# A minibinder for GTP cyclohydrolase I from Calditrichota

The surface covered on this target, GTP cyclohydrolase I from Calditrichota, is made up of strands, their connecting loops and nearby stretches of helix. The starting design was a 92-residue minibinder with three helices.

Target sequence (possibly one domain of the enzyme): MADDLIVIRDIPFYSLCEHHLLPFFGKVHLAYIPRQNKVSGFSAITRLVDIFSRRLQIQERLTRQIANALMQFLDPRGVLVIVDAQQLCVSMRGTKKDSVRTVTRATRGEISPDCLPLLGFKTS

Starting binder: DEEDEEDEEEEGDDLTEEEKRYVRRLIRFIRNWVRLGRRVLREEEKGGNAALVKRLKKLFKKAQKKYRKFFKKHIRKNRKRIKRYLKKILKQ

The predicted pose of the binder on its target:
């Protein structure tokens, strides 16, 4: 159970897959545990997400880069980042165009996956 | 190894002006497609006008089909050169 946990959900993003130049888009969810009351405003964190999203990307790398950048920017005790996105190439099968989503996760430092329900996901 | 047999080395030359036009169309198409997707999500969250949501989803699907056709015709064969250019212009 995380103490002093800060959760920011539903950060919209879009990016472009570097392998096929196909868009993927969706939401970033993140949580961190501050150290020494060092917290950040919502807009700074959303700008950080945008910086990495507005590149050619792979979803797993995007997730890791956001987590690493949050560790550097906030110096938190721990960070969890989830990227939940619709992938175009998976969505192009018949009539189920927007039903397939790919979820990636990155964790750094001292944070437990027990915070996943606060982000809208089940723990393993 | 076997997975890279069709990769040819592209020269380090910049894209032609025609190819730059295709890249600008690609970016503009992606922005519009993503904007439609975000609007669908927003309108669904409002629990609002079902007819609007249905129409927006139809436009989203149409944009996706157009993008795939455009990609196959203009981007796929020059993918490496276009990717290199995109990396350059998308960096901050």
């Amino acid at each position: 159970m995380a103490d002093d946990l800060i959760v920011i959900r539903d950060i919209p993003f879009y990016s472009l897959c570097e392998h096929h130049l196909l868009p993927f888009f969706g939401k970033v969810h993140l949580a961190y545990i501050p150290r020494q009351n060092k917290v950040s405003g919502f807009s700074a964190i959303t700008r950080l997400v945008d910086i990495f999203s507005r590149r050619l990307q792979i979803q797993e790398r995007l997730t890791r880069q956001i987590a690493n950048a949050l560790m550097q920017f906030l110096d938190p005790r721990g960070v969890l980042v989830i990227v939940d996105a619709q992938q175009l190439c998976v969505s192009m099968r018949g009539t189920k165009k927007d039903s397939v989503r790919t979820v990636t996760r990155a964790t750094r430092g001292e944070i437990s996956p027990d915070c996943l329900p606060l982000l809208g996901f089940k723990t393993s | 190894d076997e997975e890279d047999e069709e990769d040819e080395e592209e020269e380090g030359d910049d894209l032609t002006e025609e190819e730059k036009r295709y890249v600008r169309r690609l970016i503009r198409f992606i922005r519009n497609w993503v904007r439609l997707g975000r609007r669908v999500l927003r309108e669904e969250e409002k629990g609002g006008n079902a007819a609007l949501v249905k129409r927006l989803k139809k436009l989203f699907k149409k944009a996706q089909k157009k993008y795939r056709k455009f990609f196959k015709k203009h981007i796929r064969k020059n993918r490496k050169r276009i990717k290199r250019y995109l990396k350059k212009i998308l960096k901050q």

All structures and binding effects here are model predictions, and experiments might show otherwise. Each step changed the binder and was compared with the parent sequence, the best design up to that point.

## The binder's second and third helices

Step 1 made Y67R/F71Y in helix 2. By the model's reckoning, the variant was a weaker binder than the parent sequence. Neither could be placed reliably on the target, so contacts offered no explanation.

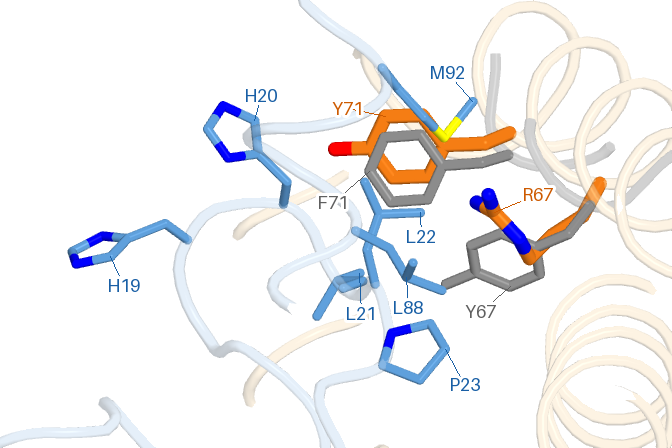
Y67R/F71Y near target L21, L22, P23 and M92, with old side chains gray, new ones orange and target residues blue. These views use one predicted model apiece and draw its polar contacts as dashes; only those that persist from model to model count as bonds in the text.

After L90I in helix 3, step 2, the interface was plausibly less stable. The change only moved a branch in the side chain, and the binding mode remained uncertain.

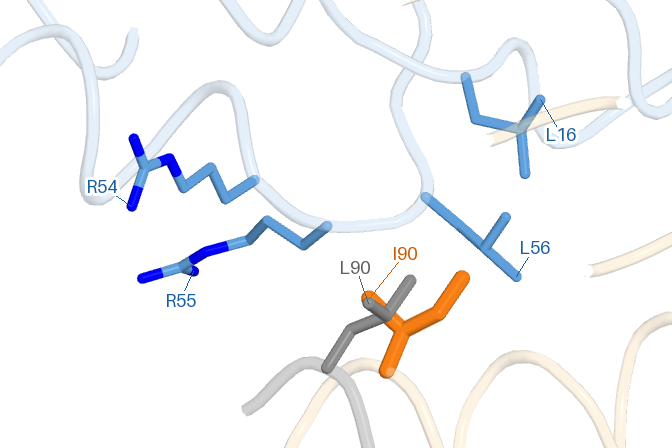
L90I near target L16, R54, R55 and L56.

All told, step 3, Y67N/K87R, was predicted to bind more weakly. It replaced an aromatic ring with a small amide and swapped one positive residue for another, again without a dependable placement.

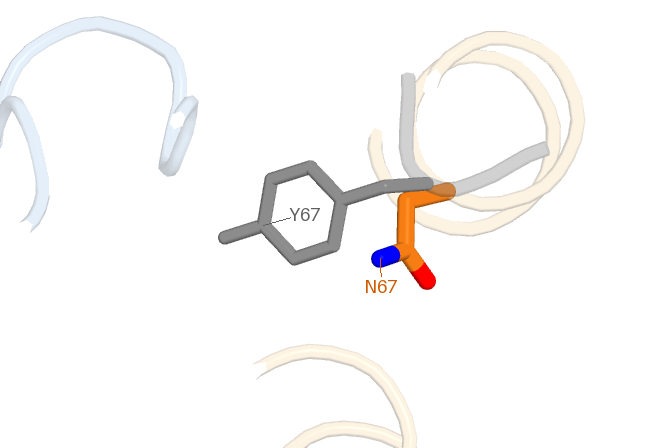
Y67N, with the old binder laid onto the new pose and no target residue close enough to draw.

The model rated L86K, step 4, a weaker binder too. A charge replaced a hydrophobic side chain in helix 3, but the pose was too uncertain to show why that mattered. The starting design remained the parent sequence.

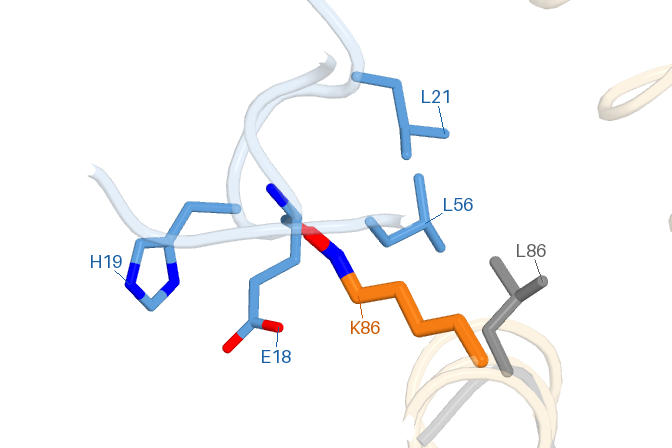
L86K near target E18, H19, L21 and L56, with the old binder laid onto the new pose.

## Helix 1 and the target's strands

With R38M, step 5, the interface was plausibly far more stable, and the change was kept. The binder now had a well-defined pose, with M38 lying against target P12 and F25. A flexible, uncharged methionine probably suited these nonpolar rings better than arginine, whose charge is costly to bury.

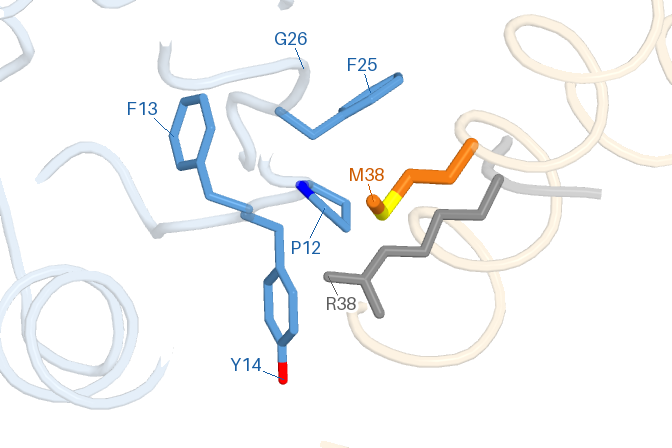
R38M near target P12, F13, Y14 and F25.

Step 6, I30T/W33V, was expected to bind more strongly and became the parent sequence. Binder T30 kept the isoleucine's contacts with target L16 and P23 and added Y14. Binder W33 had covered target L22, P23 and L88, whereas V33 only grazed L88.

In helix 2, Y67 now reached target P23, and R68 hydrogen-bonded to the backbone of target M92, although binder V34, F60 and L90 each lost a contact. Smaller side chains on helix 1 may have let helix 2 settle closer, but neither change was tested alone.

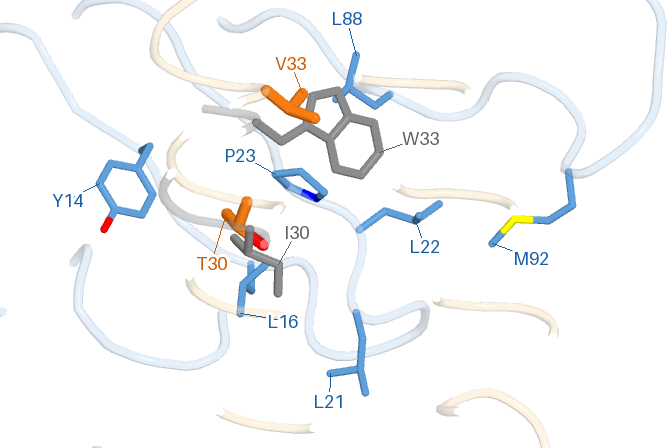
I30T/W33V near target Y14, L16, L22, P23 and L88.

## The target's loop and strands around L21

Step 7, K83H in helix 3, came out weaker in the model. Histidine kept the lysine's contact and backbone hydrogen bond with target E18 and added contacts with target L21 and L56, so the contacts did not explain the loss. Lysine's positive charge may simply have been the better partner for the glutamate.

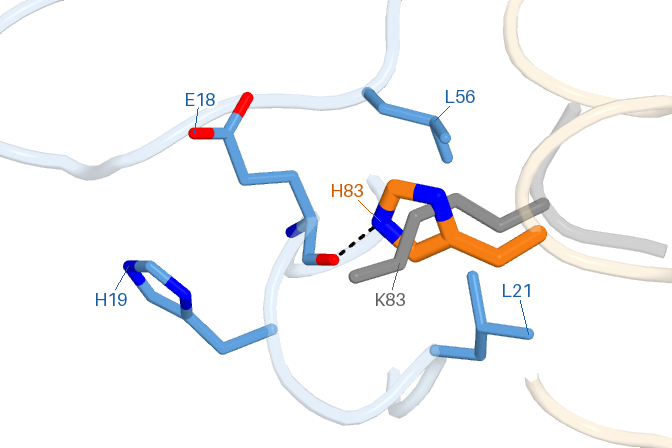
K83H near target E18, H19, L21 and L56.

After M38V/F60Y/Q92R, step 8, the interface was plausibly far less stable. Binder M38 had spanned target P12, F13 and F25, but valine hardly reached F25. Binder Y60 loosened the phenylalanine's hold on target F25 and Q86, and R92 lost the glutamine's faint contacts. Thinner cover over target F25 was a likely cause, though no single change could be blamed.

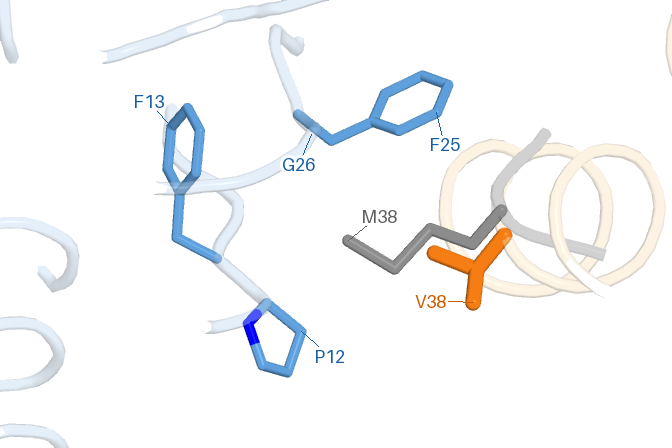
M38V near target P12, F13 and F25.

Step 9, Y67D/K83H, was predicted to bind far more weakly, and the model could no longer settle on a pose. Binder Y67 had rested on target L22 and P23 while hydrogen-bonding to the backbone of L21. Since K83H alone had preserved the pose, the added damage pointed to aspartate, a short, charged residue facing a nonpolar patch.

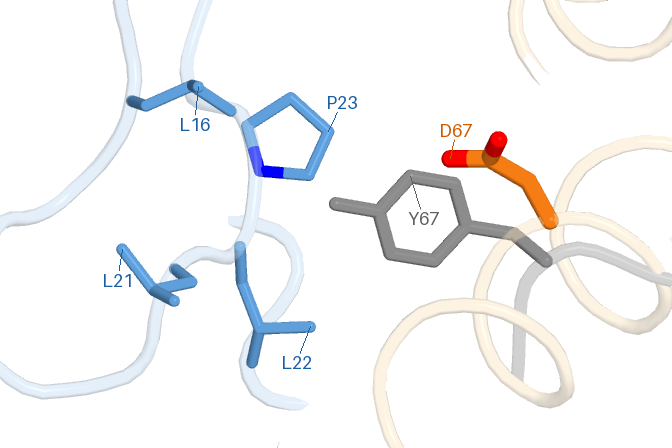
Y67D near target L16, L21, L22 and P23, with the variant laid onto the earlier design's pose.

The model judged T30V/R68P/Q92D, step 10, a far weaker binder. Binder V30 touched the same residues as threonine, and D92 only brushed target R54. Binder P68 lost the arginine's packing and hydrogen bond with target M92, while F71 and L86 lost hydrophobic contacts. Proline may also have distorted helix 2, making it the likeliest culprit.

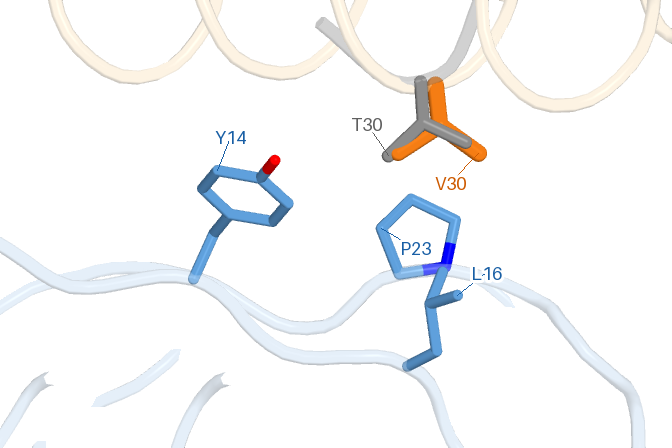
T30V near target Y14, L16 and P23.

After L26Y in helix 1, step 11, the interface was plausibly about as stable as before, and the change was not kept. The leucine had made no lasting contact, whereas tyrosine hydrogen-bonded to the backbone of target L21. However, binder Y67 lost its own bond to that backbone and R68 its bond to target M92, so gains and losses apparently cancelled.

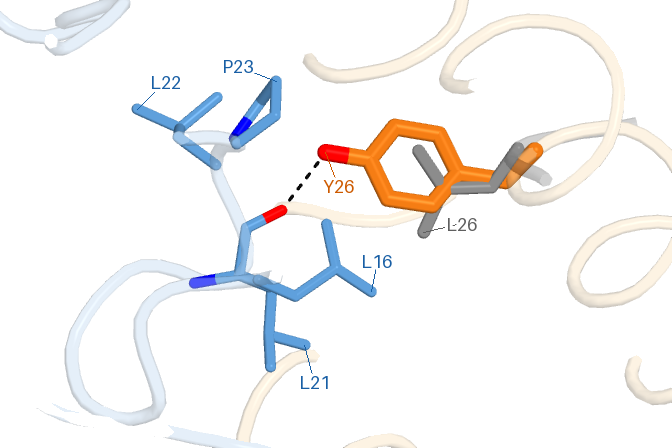
L26Y near target L16, L21, L22 and P23.

## The flanks at target F25 and H20

All told, step 12, L41F/E45D/F60V, was predicted to bind far more weakly. Binder position 41 left target F25 for G26, K27, D84 and R101, and V60 lost the phenylalanine's contacts with F25 and Q86. Binder D45 kept the salt bridge to target K27 and added one to R101. The pose shifted, and the added polar contacts seemingly could not make up for uncovering F25.

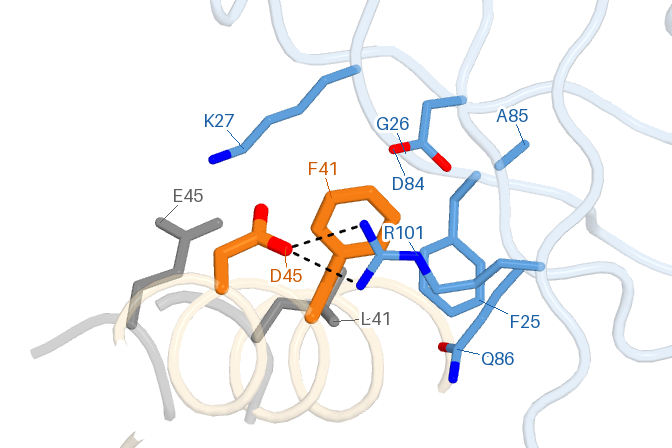
L41F/E45D near target F25, K27, D84 and R101.

Step 13, F71Y/L86F, was also far weaker by the model's reckoning. Binder position 71 moved from target L21 to H20 and L22, hydrogen-bonding to the H20 backbone. Binder F86 kept the leucine's contact with target L56 but traded L21 for L16. Both positions thus let go of target L21, which may have been costly, and binder E45 came near the like-charged target D10.

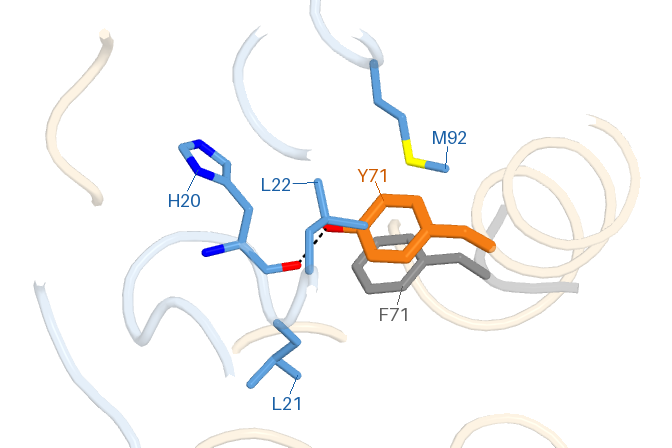
F71Y near target H20, L21, L22 and M92.

With F60Y/Y67H, step 14, the interface was plausibly less stable. Binder Y60 stayed on target F25 and hydrogen-bonded to Q86. The shorter H67 lost the tyrosine's bond to the target L21 backbone and only skimmed L22 and P23, while binder R68 lost its bond to target M92. A looser helix 2 may have outweighed the new hydrogen bond.

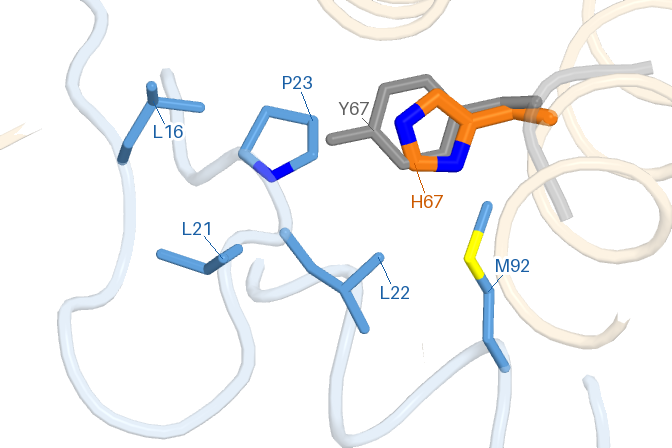
Y67H near target L21, L22, P23 and M92.

Step 15, K61W/R68M/I75Y, was expected to bind far more weakly. Binder W61 reached target M92, where lysine had made no regular contact. Binder M68 gave up the arginine's hydrogen bond but lay against target L22 and M92, and Y75 lost the isoleucine's light touch on target L21. These contacts did not account for so large a loss.

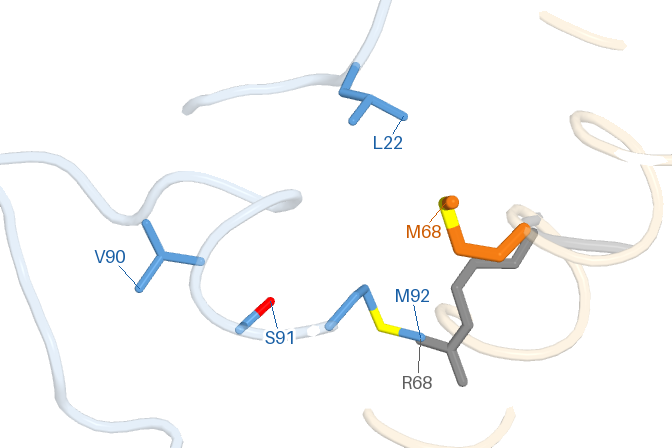
R68M near target L22, S91 and M92.

The model made L41N/F71Y, step 16, a stronger binder, and it became the parent sequence. Binder N41 exchanged the leucine's contact with target F25 for a hydrogen bond to Q86. Binder Y71 bonded to the target H20 backbone and lay against H20 and L22, this time keeping L21, which binder I82 also reached. The contrast with step 13 suggested that tyrosine worked with L86 left in place, though N41 may have supplied the gain.

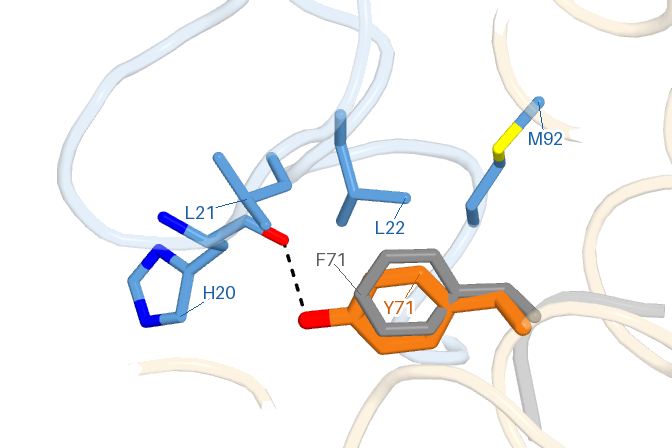
F71Y near target H20, L21, L22 and M92.

## The target's L22, L88 and M92 patch

After I27L/Y67H/R68M, step 17, the interface was plausibly more stable, and all three changes were carried forward. Binder L27 lightly touched target L16, where isoleucine had made no stable contact. Binder H67 lost the tyrosine's backbone bond but stayed against target L22, P23 and M92, and M68 extended the arginine's M92 contact to L22 and R93.

Binder V33 and V34 also settled onto target L88 and P23, respectively. Broader nonpolar packing may have outweighed the hydrogen bonds lost here and at binder Q64 and K83. Both Y67H and R68M had appeared in losing variants, so their value probably depended on their neighbours.

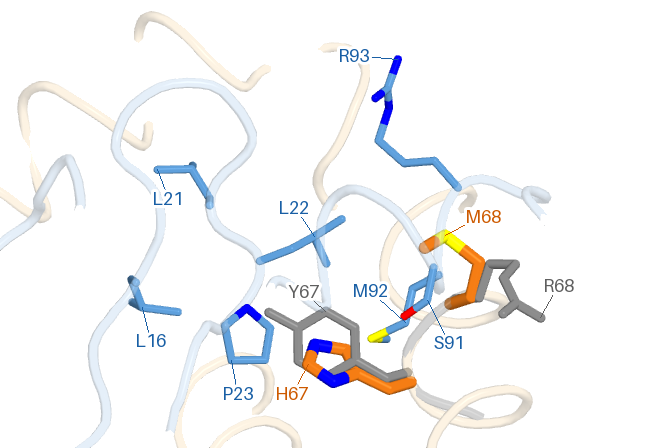
Y67H/R68M near target L22, P23, M92 and R93.

Step 18, L26E/V33S/I75R, was predicted to bind far more weakly. Binder E26, like the leucine, made only glancing contact near target L21. Binder S33 loosened the valine's grip on target L88, and R75 lost the isoleucine's slight contact with L21. The pose shifted, and binder T30 left target Y14 and L16. Polar replacements beside a hydrophobic surface probably unseated the helices.

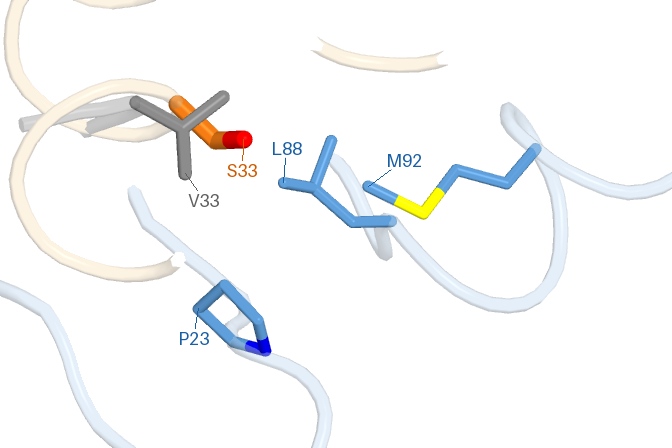
V33S near target P23, L88 and M92.

## What the target wants

The best design came from step 17 and carried I27L/I30T/W33V/R38M/L41N/Y67H/R68M/F71Y. It had a confidently modelled interface and was predicted to bind far better than the start.

Final binder: DEEDEEDEEEEGDDLTEEEKRYVRRLLRFTRNVVRLGMRVNREEEKGGNAALVKRLKKLFKKAQKKHMKFYKKHIRKNRKRIKRYLKKILKQ

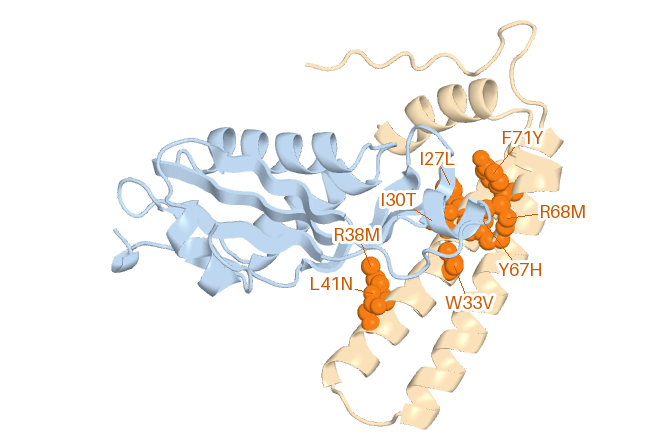
The final complex, with the target pale blue, the binder pale orange and side chains that differ from the start as orange spheres.

The predictions favored a largely nonpolar centre. The clearest evidence was for methionine at binder position 38, over target F13 and F25, with binder F60 covering F25 and L88. Small side chains at binder 30, 33 and 34 fitted against target Y14, L16, P23 and L88. A ring at binder 67 and methionine at 68 covered target L22 and M92, while aliphatic binder I82 and L86 held target L21.

Around that centre, the favored design placed polar partners: binder N41 for target Q86, Y71 for the H20 backbone, E45 for K27, K61 for D98 and K83 for E18. Most of these pairings were never tested alone.

The predictions argued against arginine at binder 38, histidine at 83 and aspartate at 67. Less directly, they disfavored proline in helix 2, new charges beside target L21, and changes that left target F25 or L21 poorly covered. Extra contacts alone did not reliably improve predicted binding.